# Minibinder variants against a Burkholderia phage tail assembly protein

The surface covered by this 91-residue minibinder consisted of two short strands of a Burkholderia phage tail assembly protein, their flanking loops and part of a nearby helix. The binder's first strand paired with one target strand, and its first helix and N-terminal loop lay alongside.

Target sequence: MMKMKKILAHTTGKFMLLDGMSGDELDAFRPSVVRQTPFINTRVGLNQVEIVAELKPDATDAEYVRFLKEADGDFDVANESFLARYGIDAEPTEAGEDAEAAPATSRRRRS

Starting design: SFPKFNFNLGSEKELKKEYKRFKKELDKAFERLSKESKEKELTIFVNFDKPDEKKLRQLKLELFKGDYDKVTLREKEGSITFTITVKNKNQ

Folding the sequences together gives this model.
């Protein structure tokens, strides 16, 4: 099993990167979900790639494309929603952090 | 996504199939890029684990035979990166 982190990243110009070791692709015109290989790190050091965020292991590029379609191609909207679900710091799905289990002294089960 | 390629393993027959598949996928990638890009030239960077010298020489020769306007190679830390440029026919 590869131990490479998954990242959301994009190229800094209008070029494409193809990682022949991982099989991942950085699209020329949108962020992509890829594994952070030494190749990607080299491109970051050359200012050819920018990393938006680290992602959970179950993130996929196909899911990112789906989020982008639902956002009508708006990268800011797509990235925000995608990272809320798949960002490395995203709340676990059963945790419901916005509900934060209700204040400790107050419980509203129904309402 | 871009298929994984390994030019370091396999027999000569398998290497030729892998290379043929790589050229096909690279040409598809340039076609996708040409449909969206307004640049006069299209550039793709692609990397692999460095194959042995014999296989690397064959890979370079096959890329040189292609209809690519520029092909350059850089080696770093046991990998190779090709920078491949073609003119954008949608210009």
């Amino acid at each position: 099993m590869m131990k490479m982190k998954k990242i959301l990243a994009h190229t800094t110009g209008k070029f494409m990167l193809l990682d022949g070791m991982s099989g991942d692709e950085l699209d020329a015109f949108r962020p992509s979900v890829v594994r952070q290989t030494p190749f990607i790190n080299t491109r970051v050091g050359l200012n050819q790639v920018e990393i938006v965020a680290e992602l959970k292991p179950d993130a996929t590029d196909a899911e990112y494309v789906r989020f982008l379609k639902e956002a009508d191609g708006d990268f800011d909207v797509a990235n925000e929603s995608f990272l809320a679900r798949y960002g490395i710091d995203a709340e676990p799905t059963e945790a419901g952090e916005d509900a934060e289990a209700a204040p400790a002294t107050s419980r509203r089960r129904r309402s | 996504s871009f298929p994984k390629f390994n030019f370091n393993l396999g027999s000569e027959k398998e290497l030729k199939k892998e290379y043929k598949r790589f050229k096909k996928e690279l040409d598809k990638a340039f076609e996708r890029l040409s449909k969206e890009s307004k640049e006069k030239e299209l550039t793709i960077f692609v990397n692999f684990d460095k194959p042995d010298e014999k296989k690397l020489r064959q890979l370079k020769l096959e890329l040189f035979k292609g209809d690519y306007d520029k092909v350059t190679l850089r080696e770093k830390e046991g990998s190779i990166t090709f920078t491949i440029t073609v003119k954008n026919k949608n210009q």

All structures and outcomes here were predicted, and none was measured. Each variant was made from the working design, the best one up to that point.

1. A29L replaced a first-helix alanine that rested against target Met16. The variant scored far below the starting design. It could not be placed reliably on the target, so no contacts explained the loss.

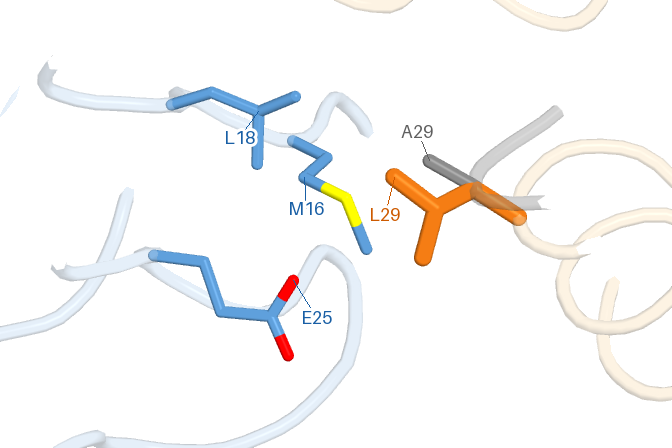
A29L beside target Met16, Leu18 and Glu25, with the old side chain gray, the new one orange and target residues blue. In every panel, a dashed line is a polar contact in that particular model; the text follows the consensus of the predictions, so the two can differ.

2. F45Y/K89P changed a first-strand phenylalanine lying on target Phe15 and Leu17, and a loop lysine with no lasting target contact. The modelled interaction got weaker. No dependable binding geometry emerged, and neither replacement could be blamed alone.

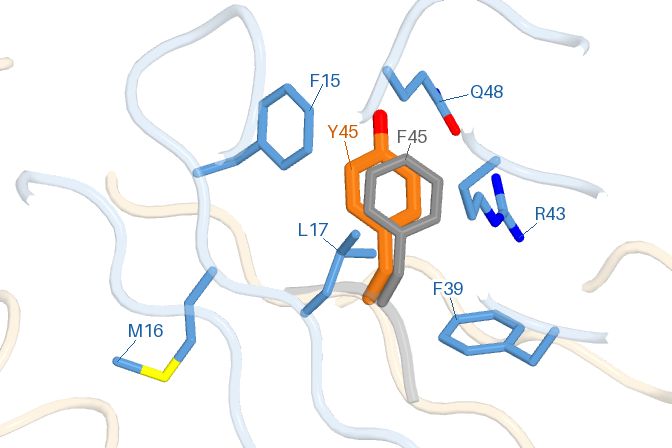
F45Y with target Phe15, Leu17, Arg43 and Gln48.

3. F45R/K76S altered the same phenylalanine and a loop lysine that grazed target Thr42. The pair was predicted to be strongly deleterious. The binder's placement was uncertain; a charge on hydrophobic target Phe15 and Leu17 may have been costly, though its effect was not isolated.

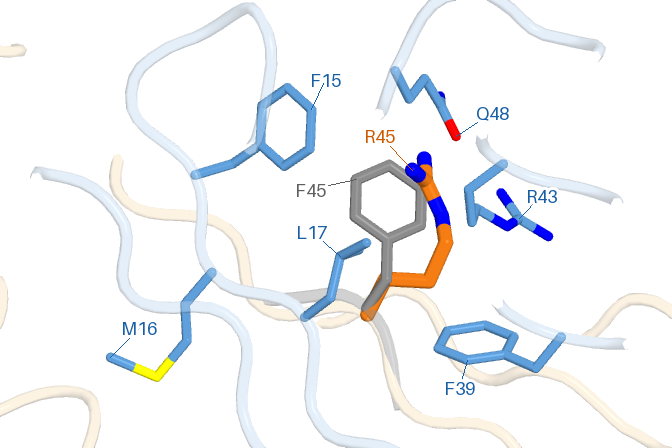
F45R laid onto the earlier pose, near target Phe15, Leu17 and Arg43.

4. P3T replaced an N-terminal loop proline that only brushed target Gly23. It was predicted to weaken binding greatly. The model settled on no clear complex, and so slight a contact did not explain why; proline may have kept the loop in shape.

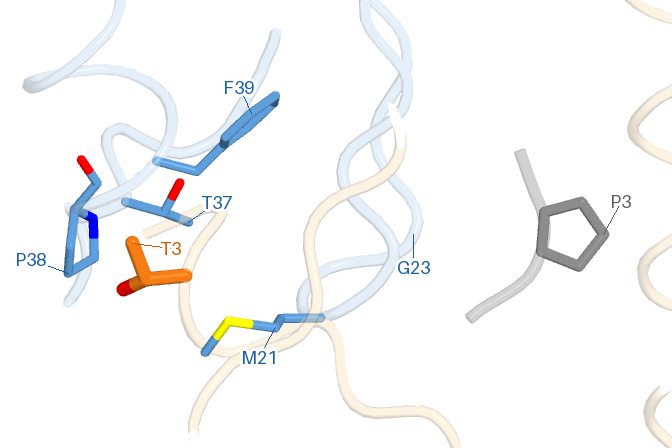
P3T laid onto the earlier pose, near target Met21, Gly23 and Phe39.

5. A29R put arginine in place of the helix alanine against target Met16. The modelled interaction got much stronger, and this became the working design. Arg29 lay along target Met16 and Leu18 and formed a salt bridge with target Glu25, suggesting that a nonpolar stem with a polar tip suited this mixed patch. Elsewhere, binder Phe2 gained a backbone hydrogen bond to target Glu25, while binder Glu39 lost its salt bridge to target Lys14.

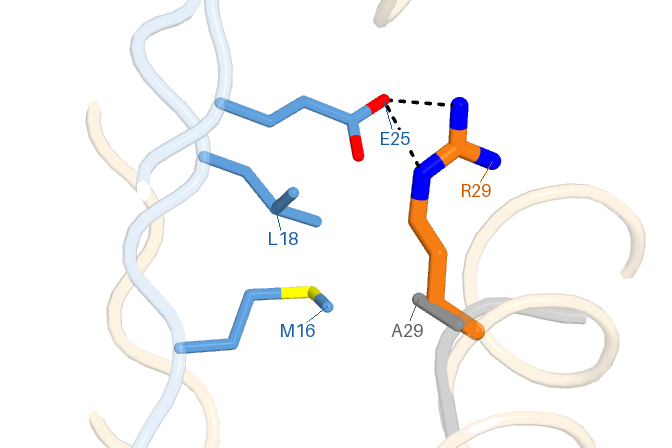
A29R with target Met16, Leu18 and Glu25.

6. E36L/G78D changed a helix glutamate that touched target Phe29 close to target Asp27, and a loop glycine without steady contact. The variant scored above the working design and took its place. Leu36 stayed on target Phe29, Asp78 found no partner, and binder Arg32 lost its salt bridge to target Glu25. Relief of repulsion from target Asp27 was a possible cause, but the replacements were not separated.

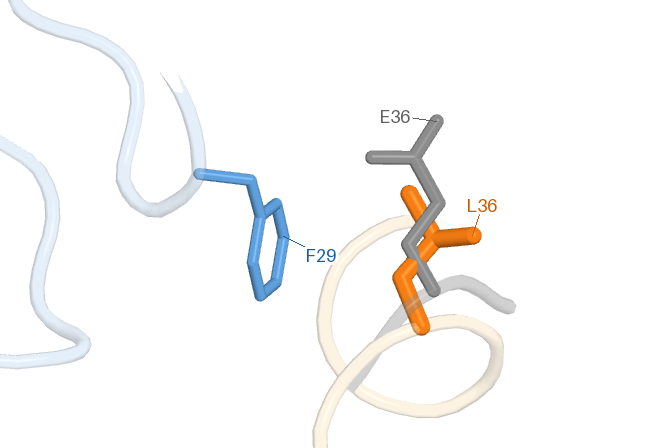
E36L with target Phe29.

7. D49P/R74E replaced a first-strand aspartate that skimmed target Met21 and a second-strand arginine with no regular partner. The pair was predicted to be beneficial and was carried forward. Pro49 settled against target Met21, and Glu74 formed a salt bridge with target Arg43. Better nonpolar packing, charge complementarity or both could have accounted for the gain.

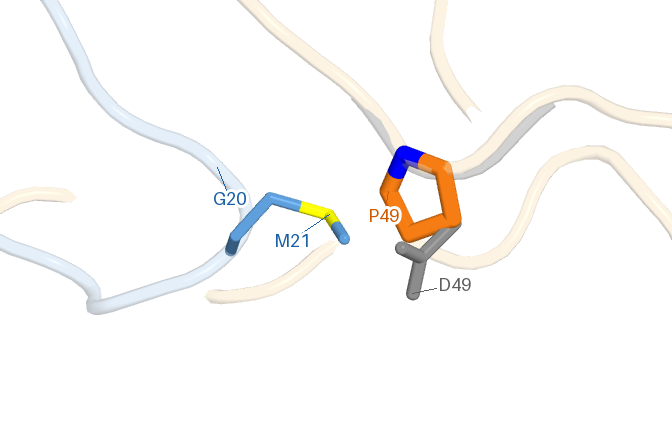
D49P with target Gly20 and Met21.

8. F45V/N47Y changed two residues of the pairing strand: Phe45, now touching target Phe15, Leu17, Arg43 and Gln48, and Asn47, against target Phe39. The variant scored below the working design. Both positions kept their backbone hydrogen bonds, and Tyr47 added target Asp19 and Met21. However, Val45 lost the ring's packing and binder Thr81 left target Phe39, losses that probably outweighed the additions.

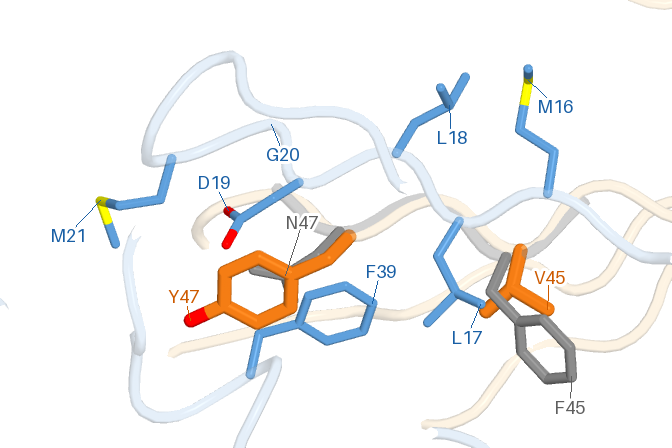
F45V/N47Y with target Leu17, Asp19, Met21 and Phe39.

9. R32Y replaced a helix arginine that was salt-bridged to target Asp27. It was predicted to be neutral and was not kept. Tyr32 hydrogen-bonded to the same aspartate and lay against target Met16 and Phe29, so added packing may have offset the lost charge pair.

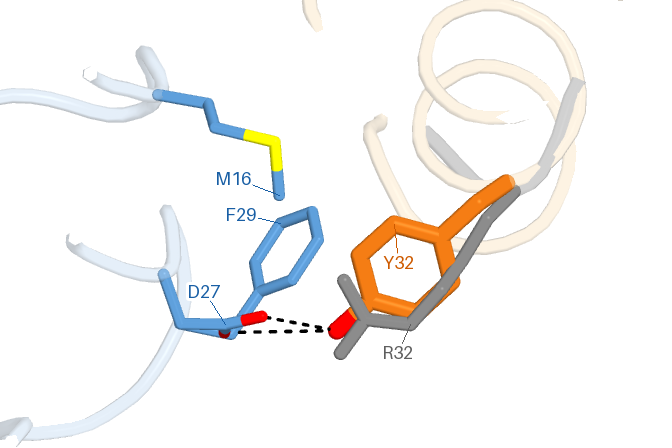
R32Y with target Met16, Asp27 and Phe29.

10. R29H exchanged the helix arginine spanning target Met16, Leu18 and Glu25. The modelled interaction stayed about the same, and arginine was retained. His29 covered both hydrophobic residues and hydrogen-bonded to target Glu25, although the binder's own Glu25 now sat near that acid. Packing plus a polar link apparently sufficed without a salt bridge.

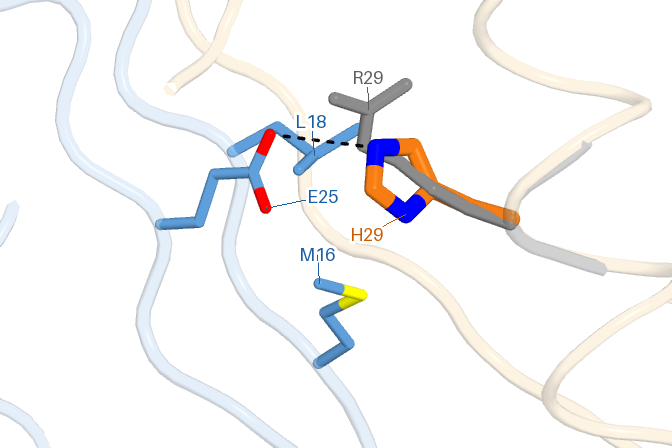
R29H with target Met16, Leu18 and Glu25.

11. F2Q/F48N changed the loop phenylalanine lying on target Leu18, Gly20 and Glu25, and a strand phenylalanine that grazed target Met21. The pair was predicted to be harmful. Gln2 held no steady contact, losing even the backbone bonds to target Gly23 and Glu25, while Asn48 remained marginal. Release of the N-terminus seemed the likelier cause, even though binder Phe5 now touched target Leu18.

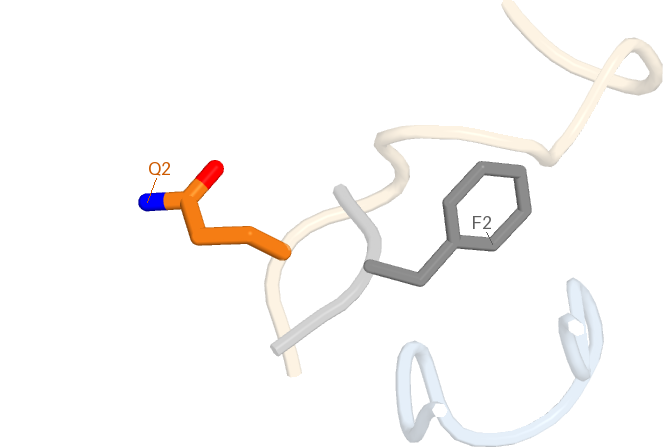
F2Q with the old binder laid onto the new pose and no target residue close enough to draw.

12. E39D/E74D shortened two binder glutamates, one in a loop against target Lys14 and the other bridged to target Arg43. The variant scored about level with the working design and was set aside. Both aspartates scarcely reached their partners, and binder Phe2 lost its contacts with target Glu25. None of these interactions, the salt bridge included, therefore appeared essential.

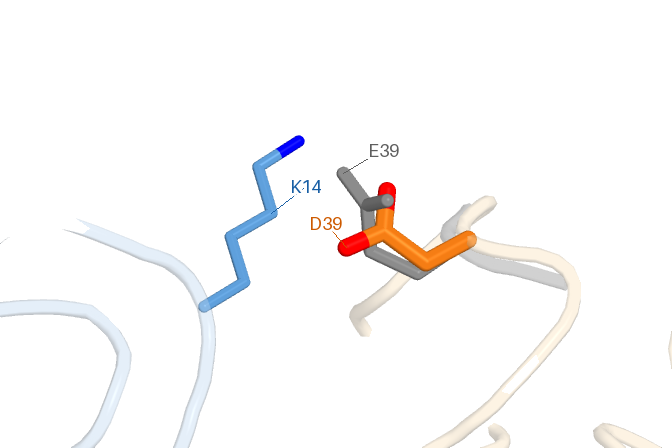
E39D with target Lys14.

13. S1K/E39D replaced the N-terminal serine, which brushed target Gly23 and Glu25, and again shortened the glutamate on target Lys14. The pair was predicted to be harmless but was not adopted. Lys1 formed a salt bridge with target Asp24, while Asp39 hardly met target Lys14. A charge pair at a mobile chain end was probably worth little.

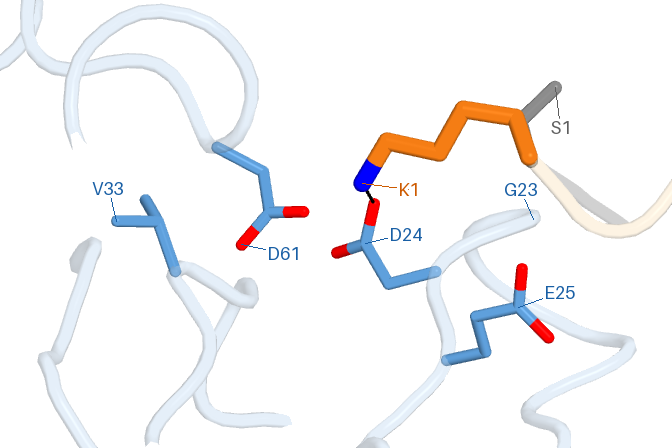
S1K with target Gly23, Asp24 and Glu25.

14. E39A/F45W trimmed the glutamate beside target Lys14 and enlarged the strand ring on target Phe15, Leu17, Arg43 and Gln48. The modelled interaction got much weaker. Ala39 lost contact, while Trp45 kept its backbone bonds and all its neighbors except target Arg43. The bulkier ring may have fitted poorly, but these modest contact changes neither explained so large a drop nor singled out one replacement.

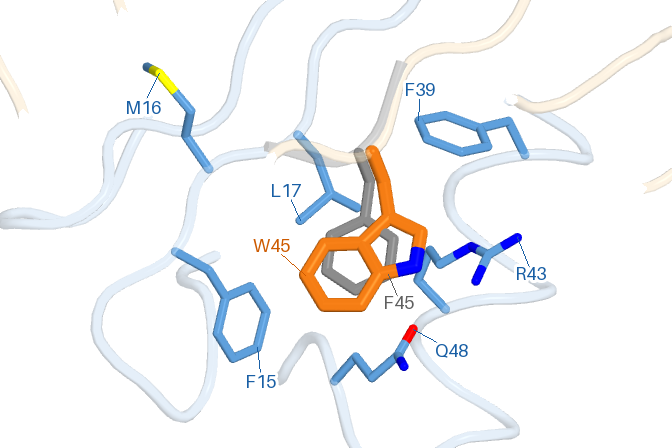
F45W with target Phe15, Leu17, Arg43 and Gln48.

15. S1H changed the terminal serine lightly touching target Gly23 and Glu25. Predicted binding was essentially unchanged, and serine stayed. His1 made a backbone hydrogen bond to target Glu25, again suggesting that an extra polar contact at this end mattered little.

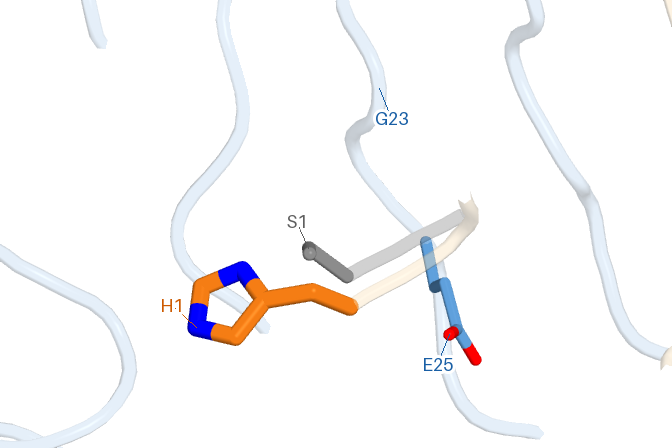
S1H with target Gly23 and Glu25.

16. F45Y/K76E added a hydroxyl to the ring over target Phe15 and Leu17, and reversed the charge of a loop lysine now hydrogen-bonded to target Thr42. The pair was predicted to be neutral, leaving the working design in place. Tyr45 lost target Arg43 but hydrogen-bonded to target Gln48, and Glu76 kept the bond to target Thr42. Since tyrosine was tolerated here, the loss in variant 2 may have reflected K89P or the less developed interface.

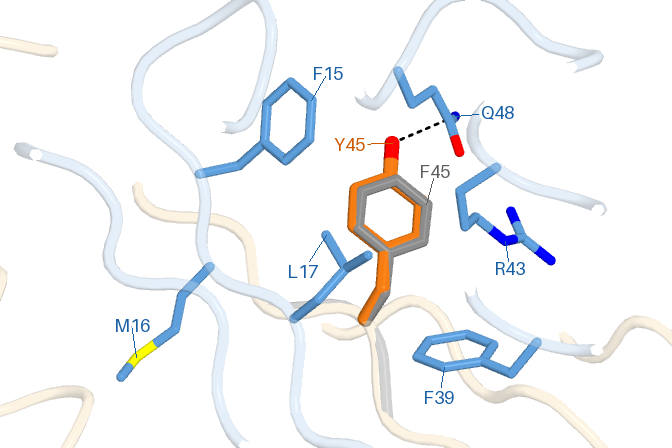
F45Y with target Phe15, Leu17, Arg43 and Gln48.

17. R29K/N47W replaced the helix arginine on target Met16, Leu18 and Glu25, and the strand asparagine against target Phe39. The variant scored far below the working design. Lys29 kept the salt bridge but lost target Leu18, and Trp47 added target Asp19 and Met21. Binder Phe2 left target Glu25 and, as in variant 8, binder Thr81 left target Phe39. Crowding at binder position 47, thinner packing at 29 or both may have been responsible.

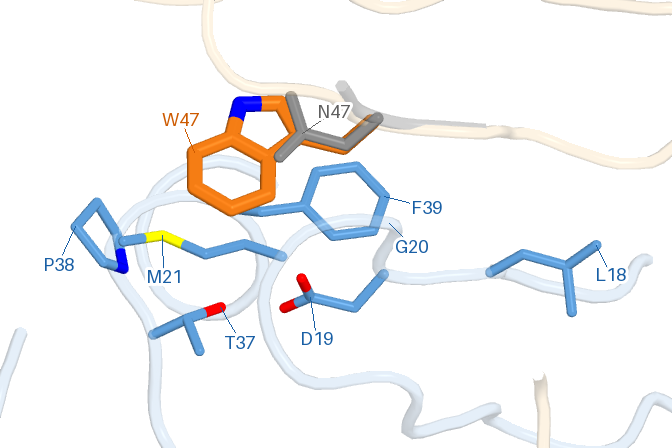
N47W with target Asp19, Met21 and Phe39.

18. T81S removed a methyl group from a third-strand threonine resting on target Phe39. The modelled interaction held about steady, and threonine was kept. Ser81 only grazed target Phe39 and Arg43, so losing this packing was unlikely by itself to explain variants 8 and 17.

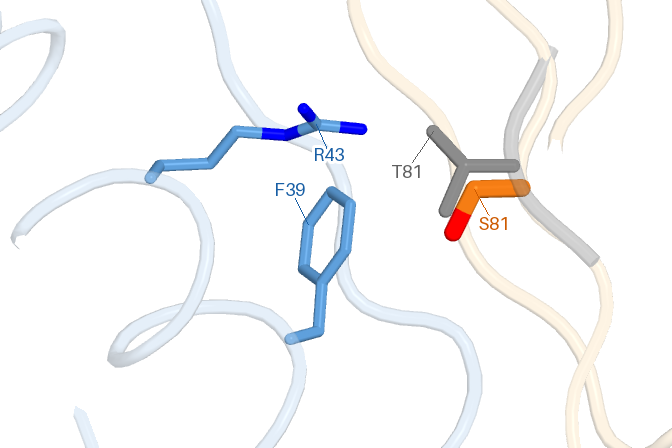
T81S with target Phe39 and Arg43.

19. R32Y/L36E changed the helix arginine paired with target Asp27 and returned the leucine on target Phe29 to glutamate. The variant scored on a par with the working design and was not taken up. Tyr32 repeated its contacts from variant 9, and Glu36 lay on target Phe29 without the earlier close approach to target Asp27. Leucine thus seemed dispensable, at least beside Tyr32.

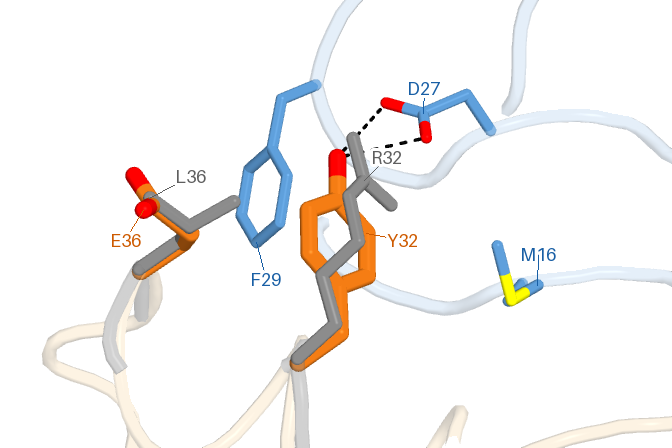
R32Y/L36E with target Met16, Asp27 and Phe29.

The best design overall was variant 7, which carried A29R/E36L/D49P/R74E/G78D. It scored far above the starting design and had a confidently predicted interface.

Final design: SFPKFNFNLGSEKELKKEYKRFKKELDKRFERLSKLSKEKELTIFVNFPKPDEKKLRQLKLELFKGDYDKVTLEEKEDSITFTITVKNKNQ

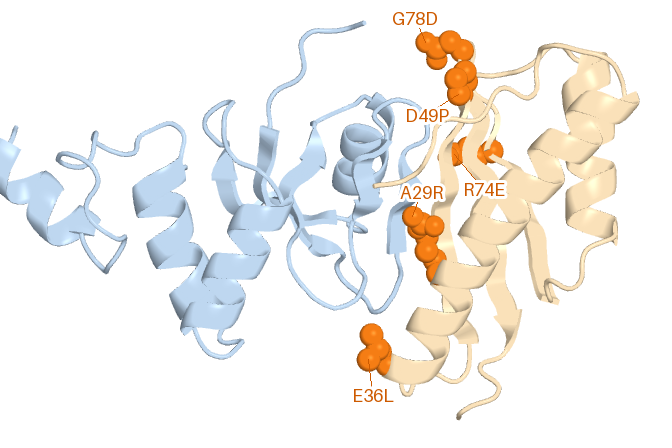
The final complex, with the target pale blue, the binder pale orange and side chains that differ from the start as orange spheres.

The predictions favored a binder whose residues 43, 45 and 47 paired through the backbone with target Met16, Leu18 and Gly20, with binder Ile44 and Val46 covering target Leu18. The clearest preference was at binder position 29, for arginine or histidine, which covered target Met16 and Leu18 while offering a polar group to target Glu25. The better-scoring binders also had phenylalanine or tyrosine at 45, a compact asparagine at 47, and Phe2 and Pro3 in the N-terminal loop. Binder Leu36, Pro49 and Glu74 suited target Phe29, Met21 and Arg43, respectively, but each arrived in a pair, and positions 36 and 74 tolerated change, as did 1, 32 and 81.

The predictions disfavored leucine at binder position 29 and threonine at 3. With less certainty, because these came in paired replacements, they also disfavored valine, arginine or tryptophan at 45, large aromatics at 47, lysine at 29 and loss of the ring at 2.